# Mutating a minibinder against a ChrR-like cupin

The target was a ChrR-like cupin domain-containing protein from Gammaproteobacteria.

Target sequence: MTPTIFNLLTVTNEPDSINWSAHAQLNRNGARIHTLFECAESAQRIALIRCDAGASAATHQHNGHETFLILDGDFEDENGIYHKGDLVIYPPGSTHAWKSSTGALIYATWGGTVTSQPPAAAFAAPAPEYDNSIYDGRHLV

Starting minibinder: SLADLTPAERARVAERAREILRAERRRGPSREEALARLARLGLDVHPSVFDPSFSEDQLRNTGRELASGRVGL

Here is the predicted structure of the unmutated complex.
């Protein structure tokens, strides 16, 4: 069995040569993605992310671990600003919104889905019924 | 919902998304109409998805990524 090999250091030298897809779901602005690996059985995904200067994303939730390594530029969320060489690890259930003022190039892995987060109760709106502990033995209505 | 699609349904959504992105690049529908067409496929995307520099391969890959139901960073 021969391994699949990527040299990620080469990516920082020629990121424009990558066949990027738009990464615009869940209100992501100015982001691109290139999937390196995906396996539905193991639920693993590995991708490169490219942020334009000024890119942003609204709050979203990590349903598995998300890890990301900053290969170039800066990346910021509510927990801080991450610089080239930083490896950031988010556990299941974590959330963030993010931006990149400089633009960034990022290596990322996931062991679960990423989904939208409903807005906090900014207008005293009731929580969706789905948030009433679907998994406590009650059926969805 | 994208999560409930069969592989065949997902492929059709990906192709339709690619067609919409291609039509917008060629200045067919307005950006607002193109977003509305994507929304009818169940795709909630930011207008930055429209990128006139994308090659045909990049449009195809974007359609597949959008239809996958998986979202990244």
């Amino acid at each position: 069995m021969t391994p699949t090999i990527f040299n990620l250091l080469t990516v920082t030298n020629e990121p424009d040569s990558i066949n990027w897809s738009a990464h615009a779901q869940l209100n992501r602005n100015g982001a691109r993605i290139h999937t390196l690996f995906e396996c539905a059985e193991s639920a693993q995904r590995i991708a490169l992310i490219r942020c334009d200067a000024g890119a942003s994303a609204a709050t979203h939730q990590h349903n598995g671990h998300e890890t990301f390594l900053i290969l170039d530029g800066d990346f910021e969320d509510e927990n801080g600003i991450y610089h080239k060489g930083d490896l950031v690890i988010y556990p299941p259930g974590s959330t963030h919104a993010w931006k990149s003022s400089t633009g960034a190039l990022i290596y990322a892995t996931w062991g679960g889905t990423v989904t939208s987060q409903p807005p906090a109760a900014a207008f005293a709106a009731p929580a969706p019924e789905y948030d009433n502990s679907i998994y406590d033995g009650r059926h969805l209505v | 919902s994208l999560a409930d699609l069969t592989p065949a349904e997902r492929a059709r959504v990906a192709e339709r998304a690619r067609e919409i992105l291609r039509a917008e690049r060629r200045r067919g529908p307005s950006r607002e109409e193109a977003l509305a067409r994507l929304a009818r496929l169940g795709l909630d995307v930011h207008p930055s998805v429209f990128d006139p520099s994308f090659s045909e391969d990049q449009l195809r890959n974007t359609g597949r990524e959008l239809a996958s139901g998986r979202v990244g960073l």

Every structure here came from a model, and every effect on binding was computed from those structures rather than measured.

## Design 1: H46N + G72S

Let's begin in the binder's loops. His46 paired backbones with the target's Ala24 and lay against Asn27, Arg28 and Asn29, while Gly72's backbone hydrogen-bonded to Arg28. With both replaced, predicted affinity fell. No reliable complex emerged, so we could blame neither mutation alone, and the starting sequence remained our template, the best design so far.

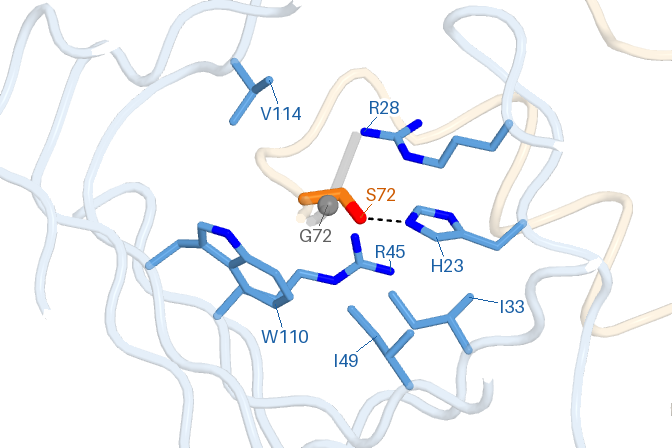
G72S near the target's His23, Arg28 and Trp110, with the old side chain gray, the new one orange and target residues blue. Here and below, any dashes link polar atoms that lie close in one sampled model; only those that persist from model to model count as bonds in the text.

## Design 2: T62I + L73I

Thr62, in the binder's third helix, hydrogen-bonded to the backbone of the target's Ala22. Leu73, the C-terminus, nestled among the target's Ile49, Glu66, Phe68, Phe75 and Ile106. This design was expected to be a weaker binder. Its placement was uncertain, though losing the threonine hydroxyl may have mattered.

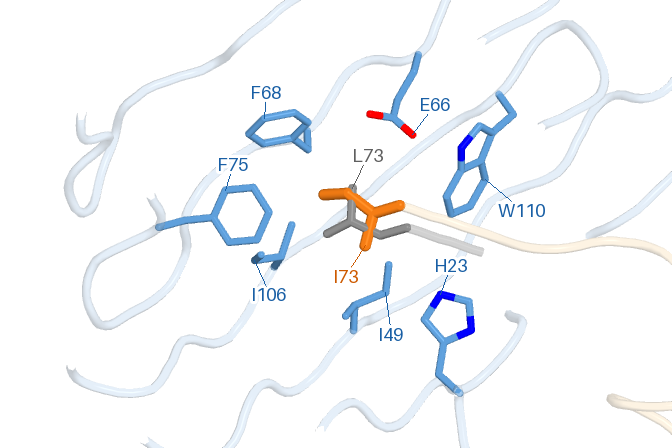
L73I among the target's Ile49, Phe68 and Phe75.

## Design 3: D57E + V71L

The binder's Asp57 grazed the target's Asn19, and Val71 rested on the target's Gln25, Leu26 and Val114. Lengthening both left predicted affinity about level. Glu57 hydrogen-bonded to Asn19 and Leu71 kept valine's partners, so extra reach apparently bought little. The template stayed.

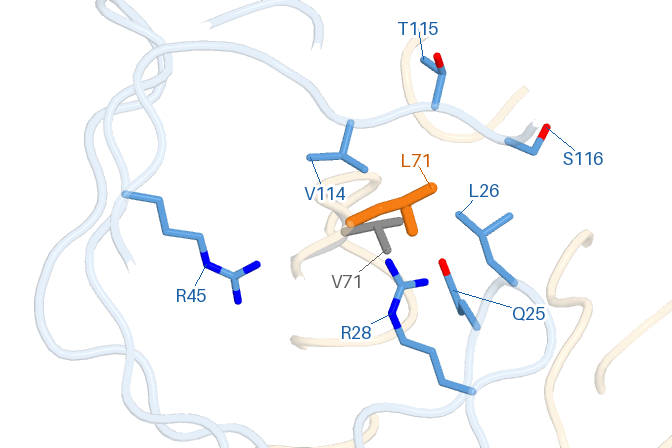
V71L beside the target's Gln25, Leu26 and Val114.

## Design 4: V71P + L73I

Now take the binder's Val71, on the target's Leu26 patch, together with Leu73, in the phenylalanine-lined pocket. Predicted affinity rose, and this became the template.

The tail had rearranged. Pro71 lay against the target's Trp110 and made a backbone hydrogen bond to Arg45. Ile73 stayed in the pocket, its backbone bonding to the target's His23, His60 and Trp98, and the binder's Glu65 gained hydrogen bonds to His23 and Gln25. Proline restricts the backbone, so it may have held the tail in a better register, although the two mutations shared the credit.

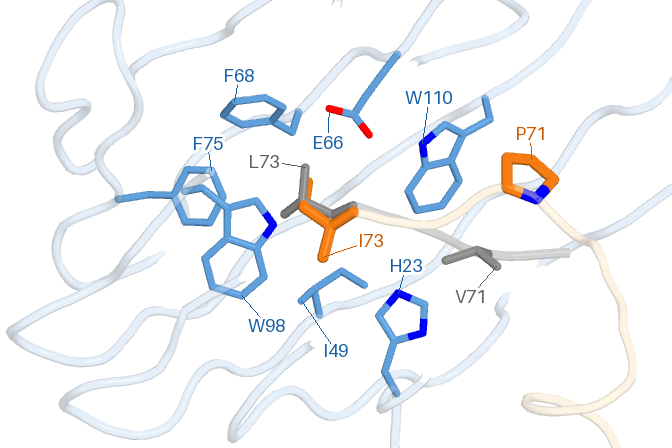
V71P + L73I with the target's Phe68, Phe75, Trp98 and Trp110.

## Design 5: F54I + L66A

The binder's Phe54 covered the target's Ser21 and Ala22, and Leu66 leaned on the target's Gln25. Shrinking both sent predicted affinity down sharply. The model could not dock the design convincingly, perhaps because too much nonpolar surface had gone.

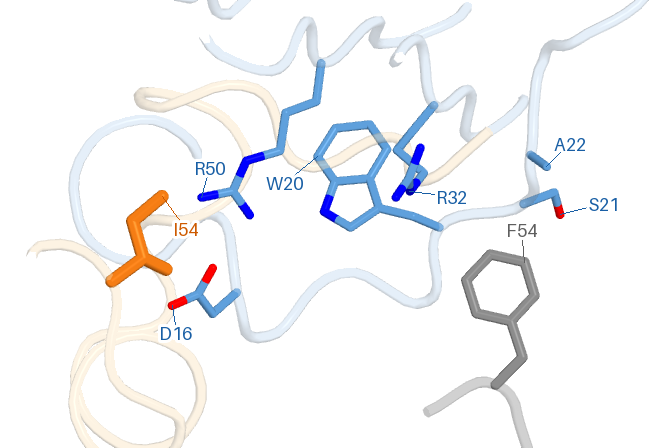
F54I laid onto the template's pose, near the target's Ser21, Ala22 and Arg32.

## Design 6: H46D + V49Y

Here the binder's His46 ran along the target's Ala24 and Asn27 to Asn29, and Val49 sat on Ala22 and Ala24. The result was expected to be a much weaker binder, with no dependable arrangement. Tyrosine may have been too bulky for that close approach, or aspartate a poor substitute for a ring.

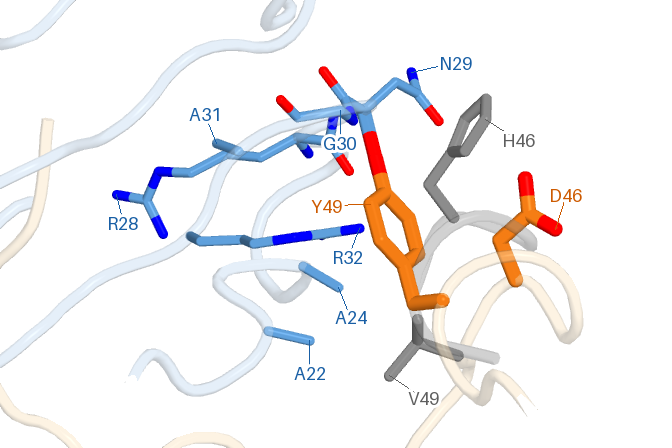
H46D + V49Y by the target's Ala22, Ala24 and Arg28.

## Design 7: D51R + E65K

Two binder acids formed salt bridges, Asp51 with the target's Arg32 and Glu65 with the target's Arg45. When both charges were reversed, predicted affinity fell steeply. There was no trustworthy complex to inspect, but positive side chains facing arginines would plausibly repel.

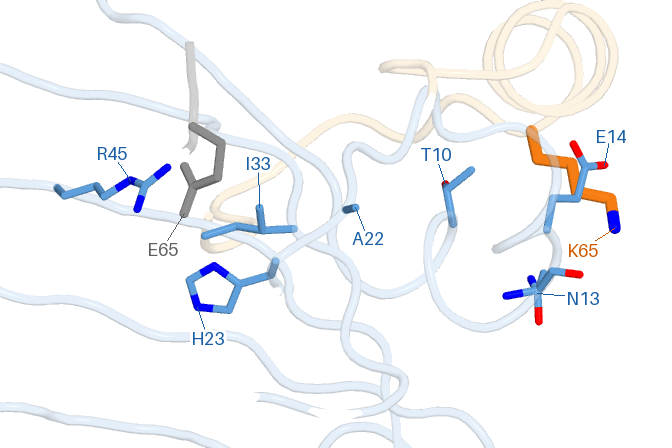
E65K superimposed on the template's pose, near the target's His23, Ile33 and Arg45.

## Design 8: D44P + F54Y + T62R + L66V

The binder's Asp44 paired backbones with the target's Leu26, while Phe54, Thr62 and Leu66 touched the target's Ser21, Ala22 and Gln25 between them. Predicted affinity fell a long way, and the binding mode was unresolved. Proline lacks an amide hydrogen and could have disrupted the pairing, but any of the four might have contributed.

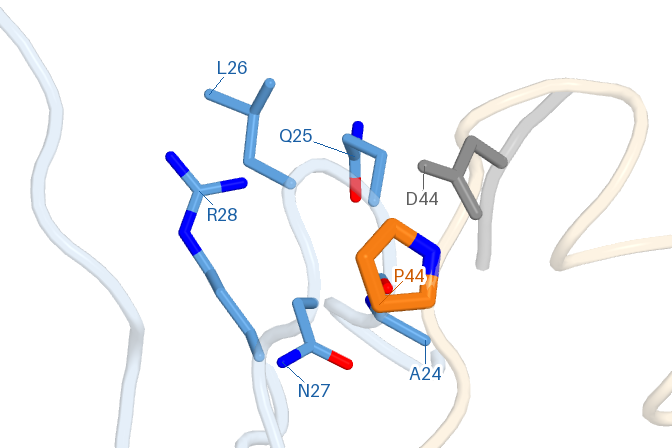
D44P laid onto the template's pose, beside the target's Gln25, Leu26 and Asn27.

## Design 9: S48K + S55R + S68A + I73L

Binder Ser48 hydrogen-bonded to the backbone of the target's Gly30, Ser55 and Ser68 brushed the target's Asn19 and Gln25 respectively, and Ile73 filled the pocket. We got what was expected to be a far weaker binder. With no credible docking the cause stayed open, though the new positive charges may have suited this arginine-bearing surface poorly.

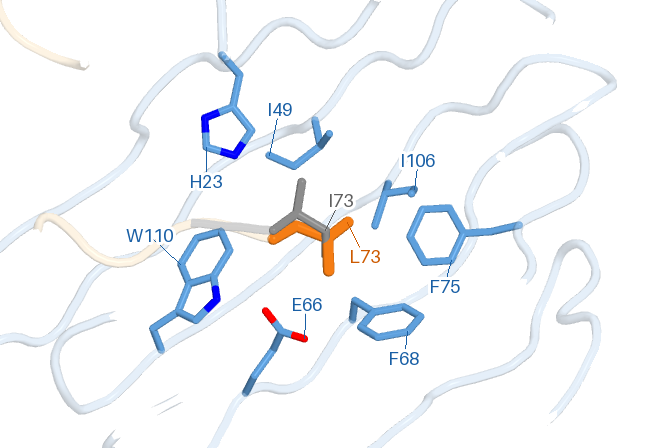
I73L amid the target's Ile49, Phe68 and Phe75.

## Design 10: E65L + L66Q

The binder's Glu65 bonded to the target's His23, Gln25 and Arg45, and its neighbor Leu66 touched Gln25. Swapping their polar and nonpolar characters lowered predicted affinity greatly. The model settled on no clear placement; leucine could not have reproduced glutamate's side-chain bonds.

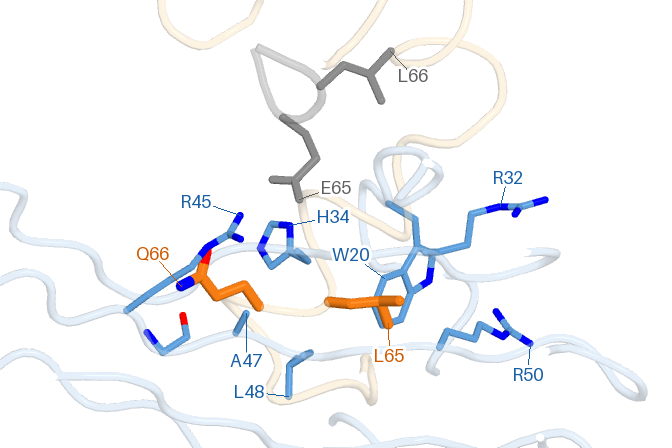
E65L + L66Q overlaid on the template's pose, with the target's Arg32, His34 and Arg45.

## Design 11: T62L + G72D

Binder Thr62 bonded to the target's Ala22, and Gly72's backbone now bonded to the target's Trp110. Predicted affinity fell heavily, leaving no reliable structure. As in design 2, a hydroxyl was gone, and aspartate may also have crowded the tail.

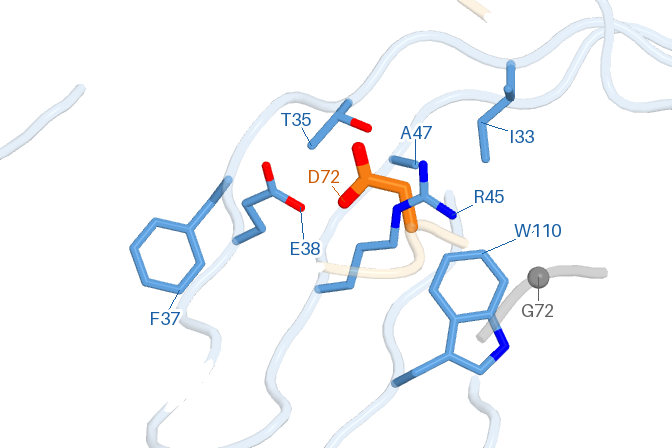
G72D laid onto the template's pose, near the target's Glu38, Arg45 and Trp110.

## Design 12: R18Y + D57A

Arg18, in the binder's first helix, had no lasting contact with the target, while Asp57 hydrogen-bonded to the target's Asn19 in this template. The design was expected to be a much stronger binder, and we carried both mutations forward.

Neither new residue touched the target consistently, so contacts did not explain the gain. Alanine favors helices and might have steadied the third one, but Tyr18 could equally have been responsible.

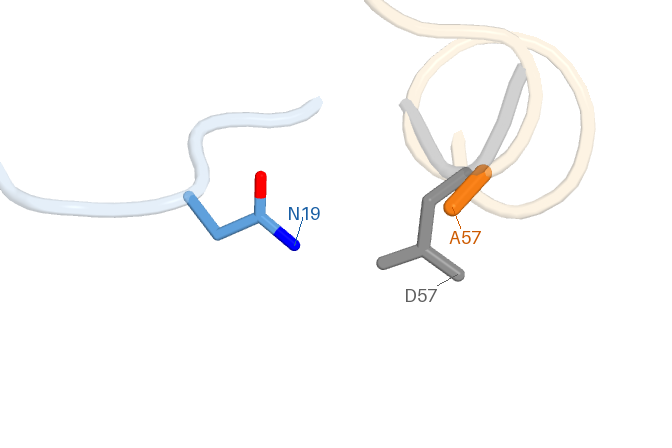
D57A beside the target's Asn19.

## Design 13: P29I + R31P + R40E + R70K

The binder's Pro29, Arg31 and Arg40 made no persistent target contacts. Arg70 formed a salt bridge with the target's Glu38, lay against Arg45 and bonded to the backbones of Cys39 and Gln44. Predicted affinity rose, giving us a new template.

Lys70 kept the salt bridge and packing without those backbone bonds, and the other three stayed off the interface. The benefit may have come from the binder's fold or its reduced positive charge.

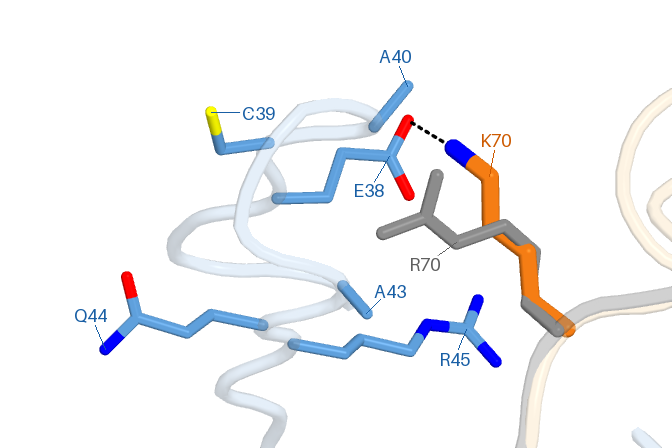
R70K with the target's Glu38, Cys39, Gln44 and Arg45.

## Design 14: P71V + I73L

What about restoring the binder's original residues where Pro71 met the target's Trp110 and Ile73 occupied the pocket? Predicted affinity fell substantially. Val71 returned to the target's Leu26 and Val114, and both Leu73's backbone and Glu65 lacked hydrogen bonds to the target's His23. This supported the idea that proline and isoleucine together seated the tail better.

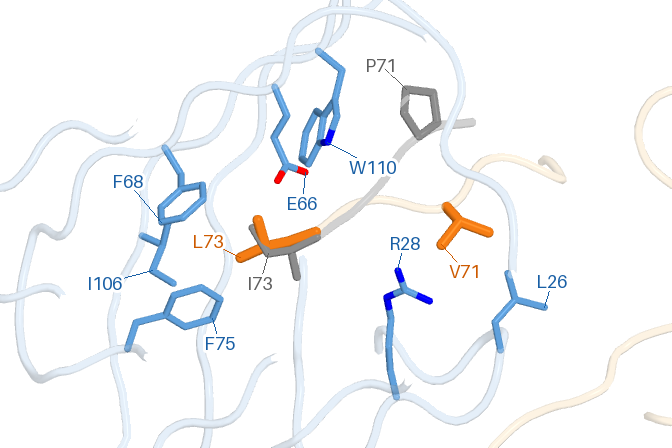
P71V + I73L with the target's Leu26, Phe68, Phe75 and Trp110.

## Design 15: F54A + Q58M

The binder's Phe54 spanned the target's Ser21, Ala22 and Arg32, and Gln58 hydrogen-bonded to the backbone of Trp20. Their replacement was expected to give a much weaker binder. Ala54 lost steady contact and Met58 only skimmed the surface, so removing the ring and the amide probably loosened this edge.

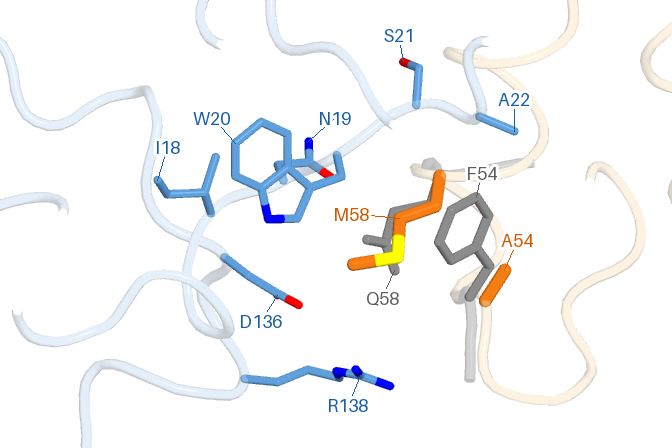
F54A + Q58M along the target's Asn19, Trp20, Ser21 and Ala22.

## Design 16: D44E + L66A

Binder Asp44 paired backbones with the target's Leu26 and Asn27, while Leu66 covered the target's Ala24 and Gln25. Again, predicted affinity fell far. Both new residues made only glancing contact, and the pairing disappeared. Aspartate may have shaped the loop, and leucine may have braced the helix against it.

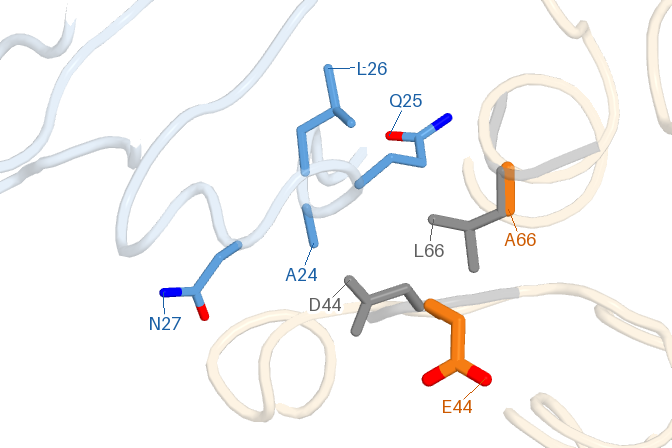
D44E + L66A beside the target's Ala24 to Asn27.

## Design 17: E65N + G72N

The binder's Glu65 held the target's His23, Gln25 and Arg45, and Gly72 bonded to the target's Trp110. With asparagine at both, predicted affinity fell markedly.

Yet Asn65 still hydrogen-bonded to all three partners, and Asn72 found the target's Arg28, Arg45 and His60. The salt bridge at 65 and the Trp110 bond at 72 were gone, suggesting that neutral hydrogen bonds could not make up for lost charge or altered tail geometry.

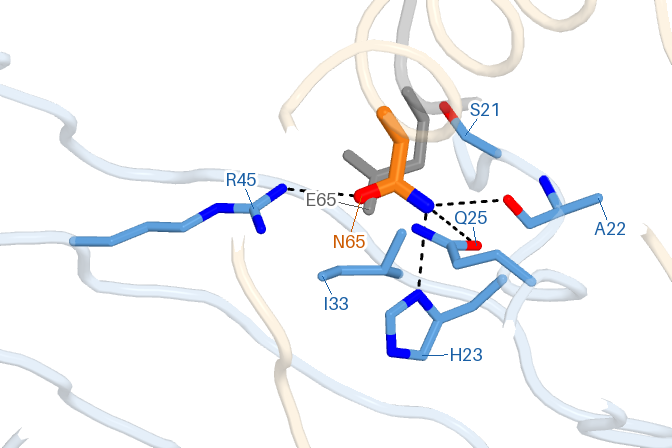
E65N among the target's His23, Gln25 and Arg45.

## Design 18: V45M + V49F + E65Q + P71Y

Binder Val45 touched the target's Ala24, Val49 its Ala22 and Ala24, Glu65 its Arg45 and Pro71 its Trp110. This combination was expected to be a far weaker binder. No convincing complex formed in the model; added bulk, lost charge and a freer tail were all possible causes.

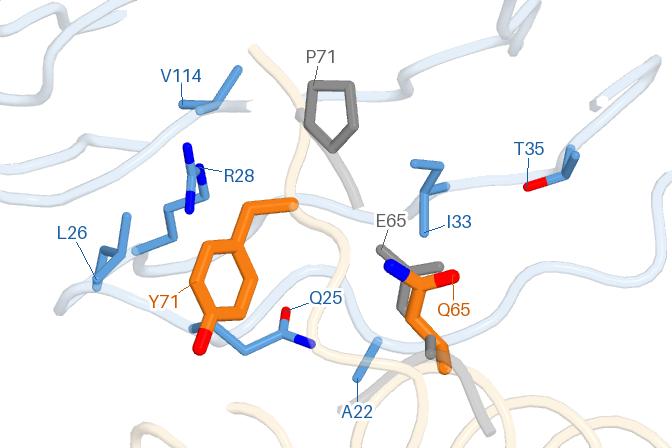
E65Q + P71Y near the target's Gln25, Leu26, Ile33 and Val114.

## What the predictions favored

Design 13 was the best overall, with a confidently modelled interface and predicted affinity far above the start. It carried R18Y + P29I + R31P + R40E + D57A + R70K + V71P + L73I.

Final sequence: SLADLTPAERARVAERAYEILRAERRRGISPEEALARLAELGLDVHPSVFDPSFSEAQLRNTGRELASGKPGI

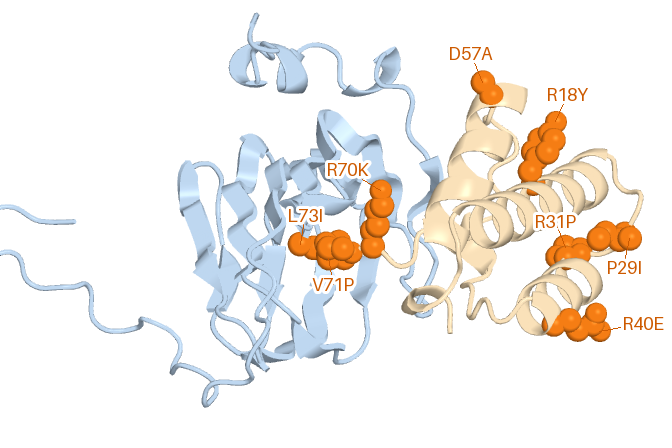
The final complex, with the target pale blue, the binder pale orange and side chains differing from the start as orange spheres.

Because mutations always came in groups, preferences at single positions remained inferences. The predictions favored a binder tail of Pro71, Gly72 and Ile73, running past the target's Trp110 into the pocket of Ile49, Phe68, Phe75 and Trp98. They favored complementary charges: acids at binder positions 51 and 65 for the target's Arg32 and Arg45, and a base at 70 for its Glu38.

Along the target's stretch from Trp20 to Gly30, they favored backbone pairing through Asp44 and His46, compact valines at 45 and 49, nonpolar cover from Phe54 and Leu66, and side-chain hydrogen bonds from Ser48, Gln58 and Thr62. The binder's bond from position 57 to the target's Asn19 appeared dispensable. The moves to avoid, by these predictions, were neutralizing or reversing Glu65, enlarging Val49 or Gly72, trimming Phe54 or Leu66, and taking the hydroxyl from Thr62.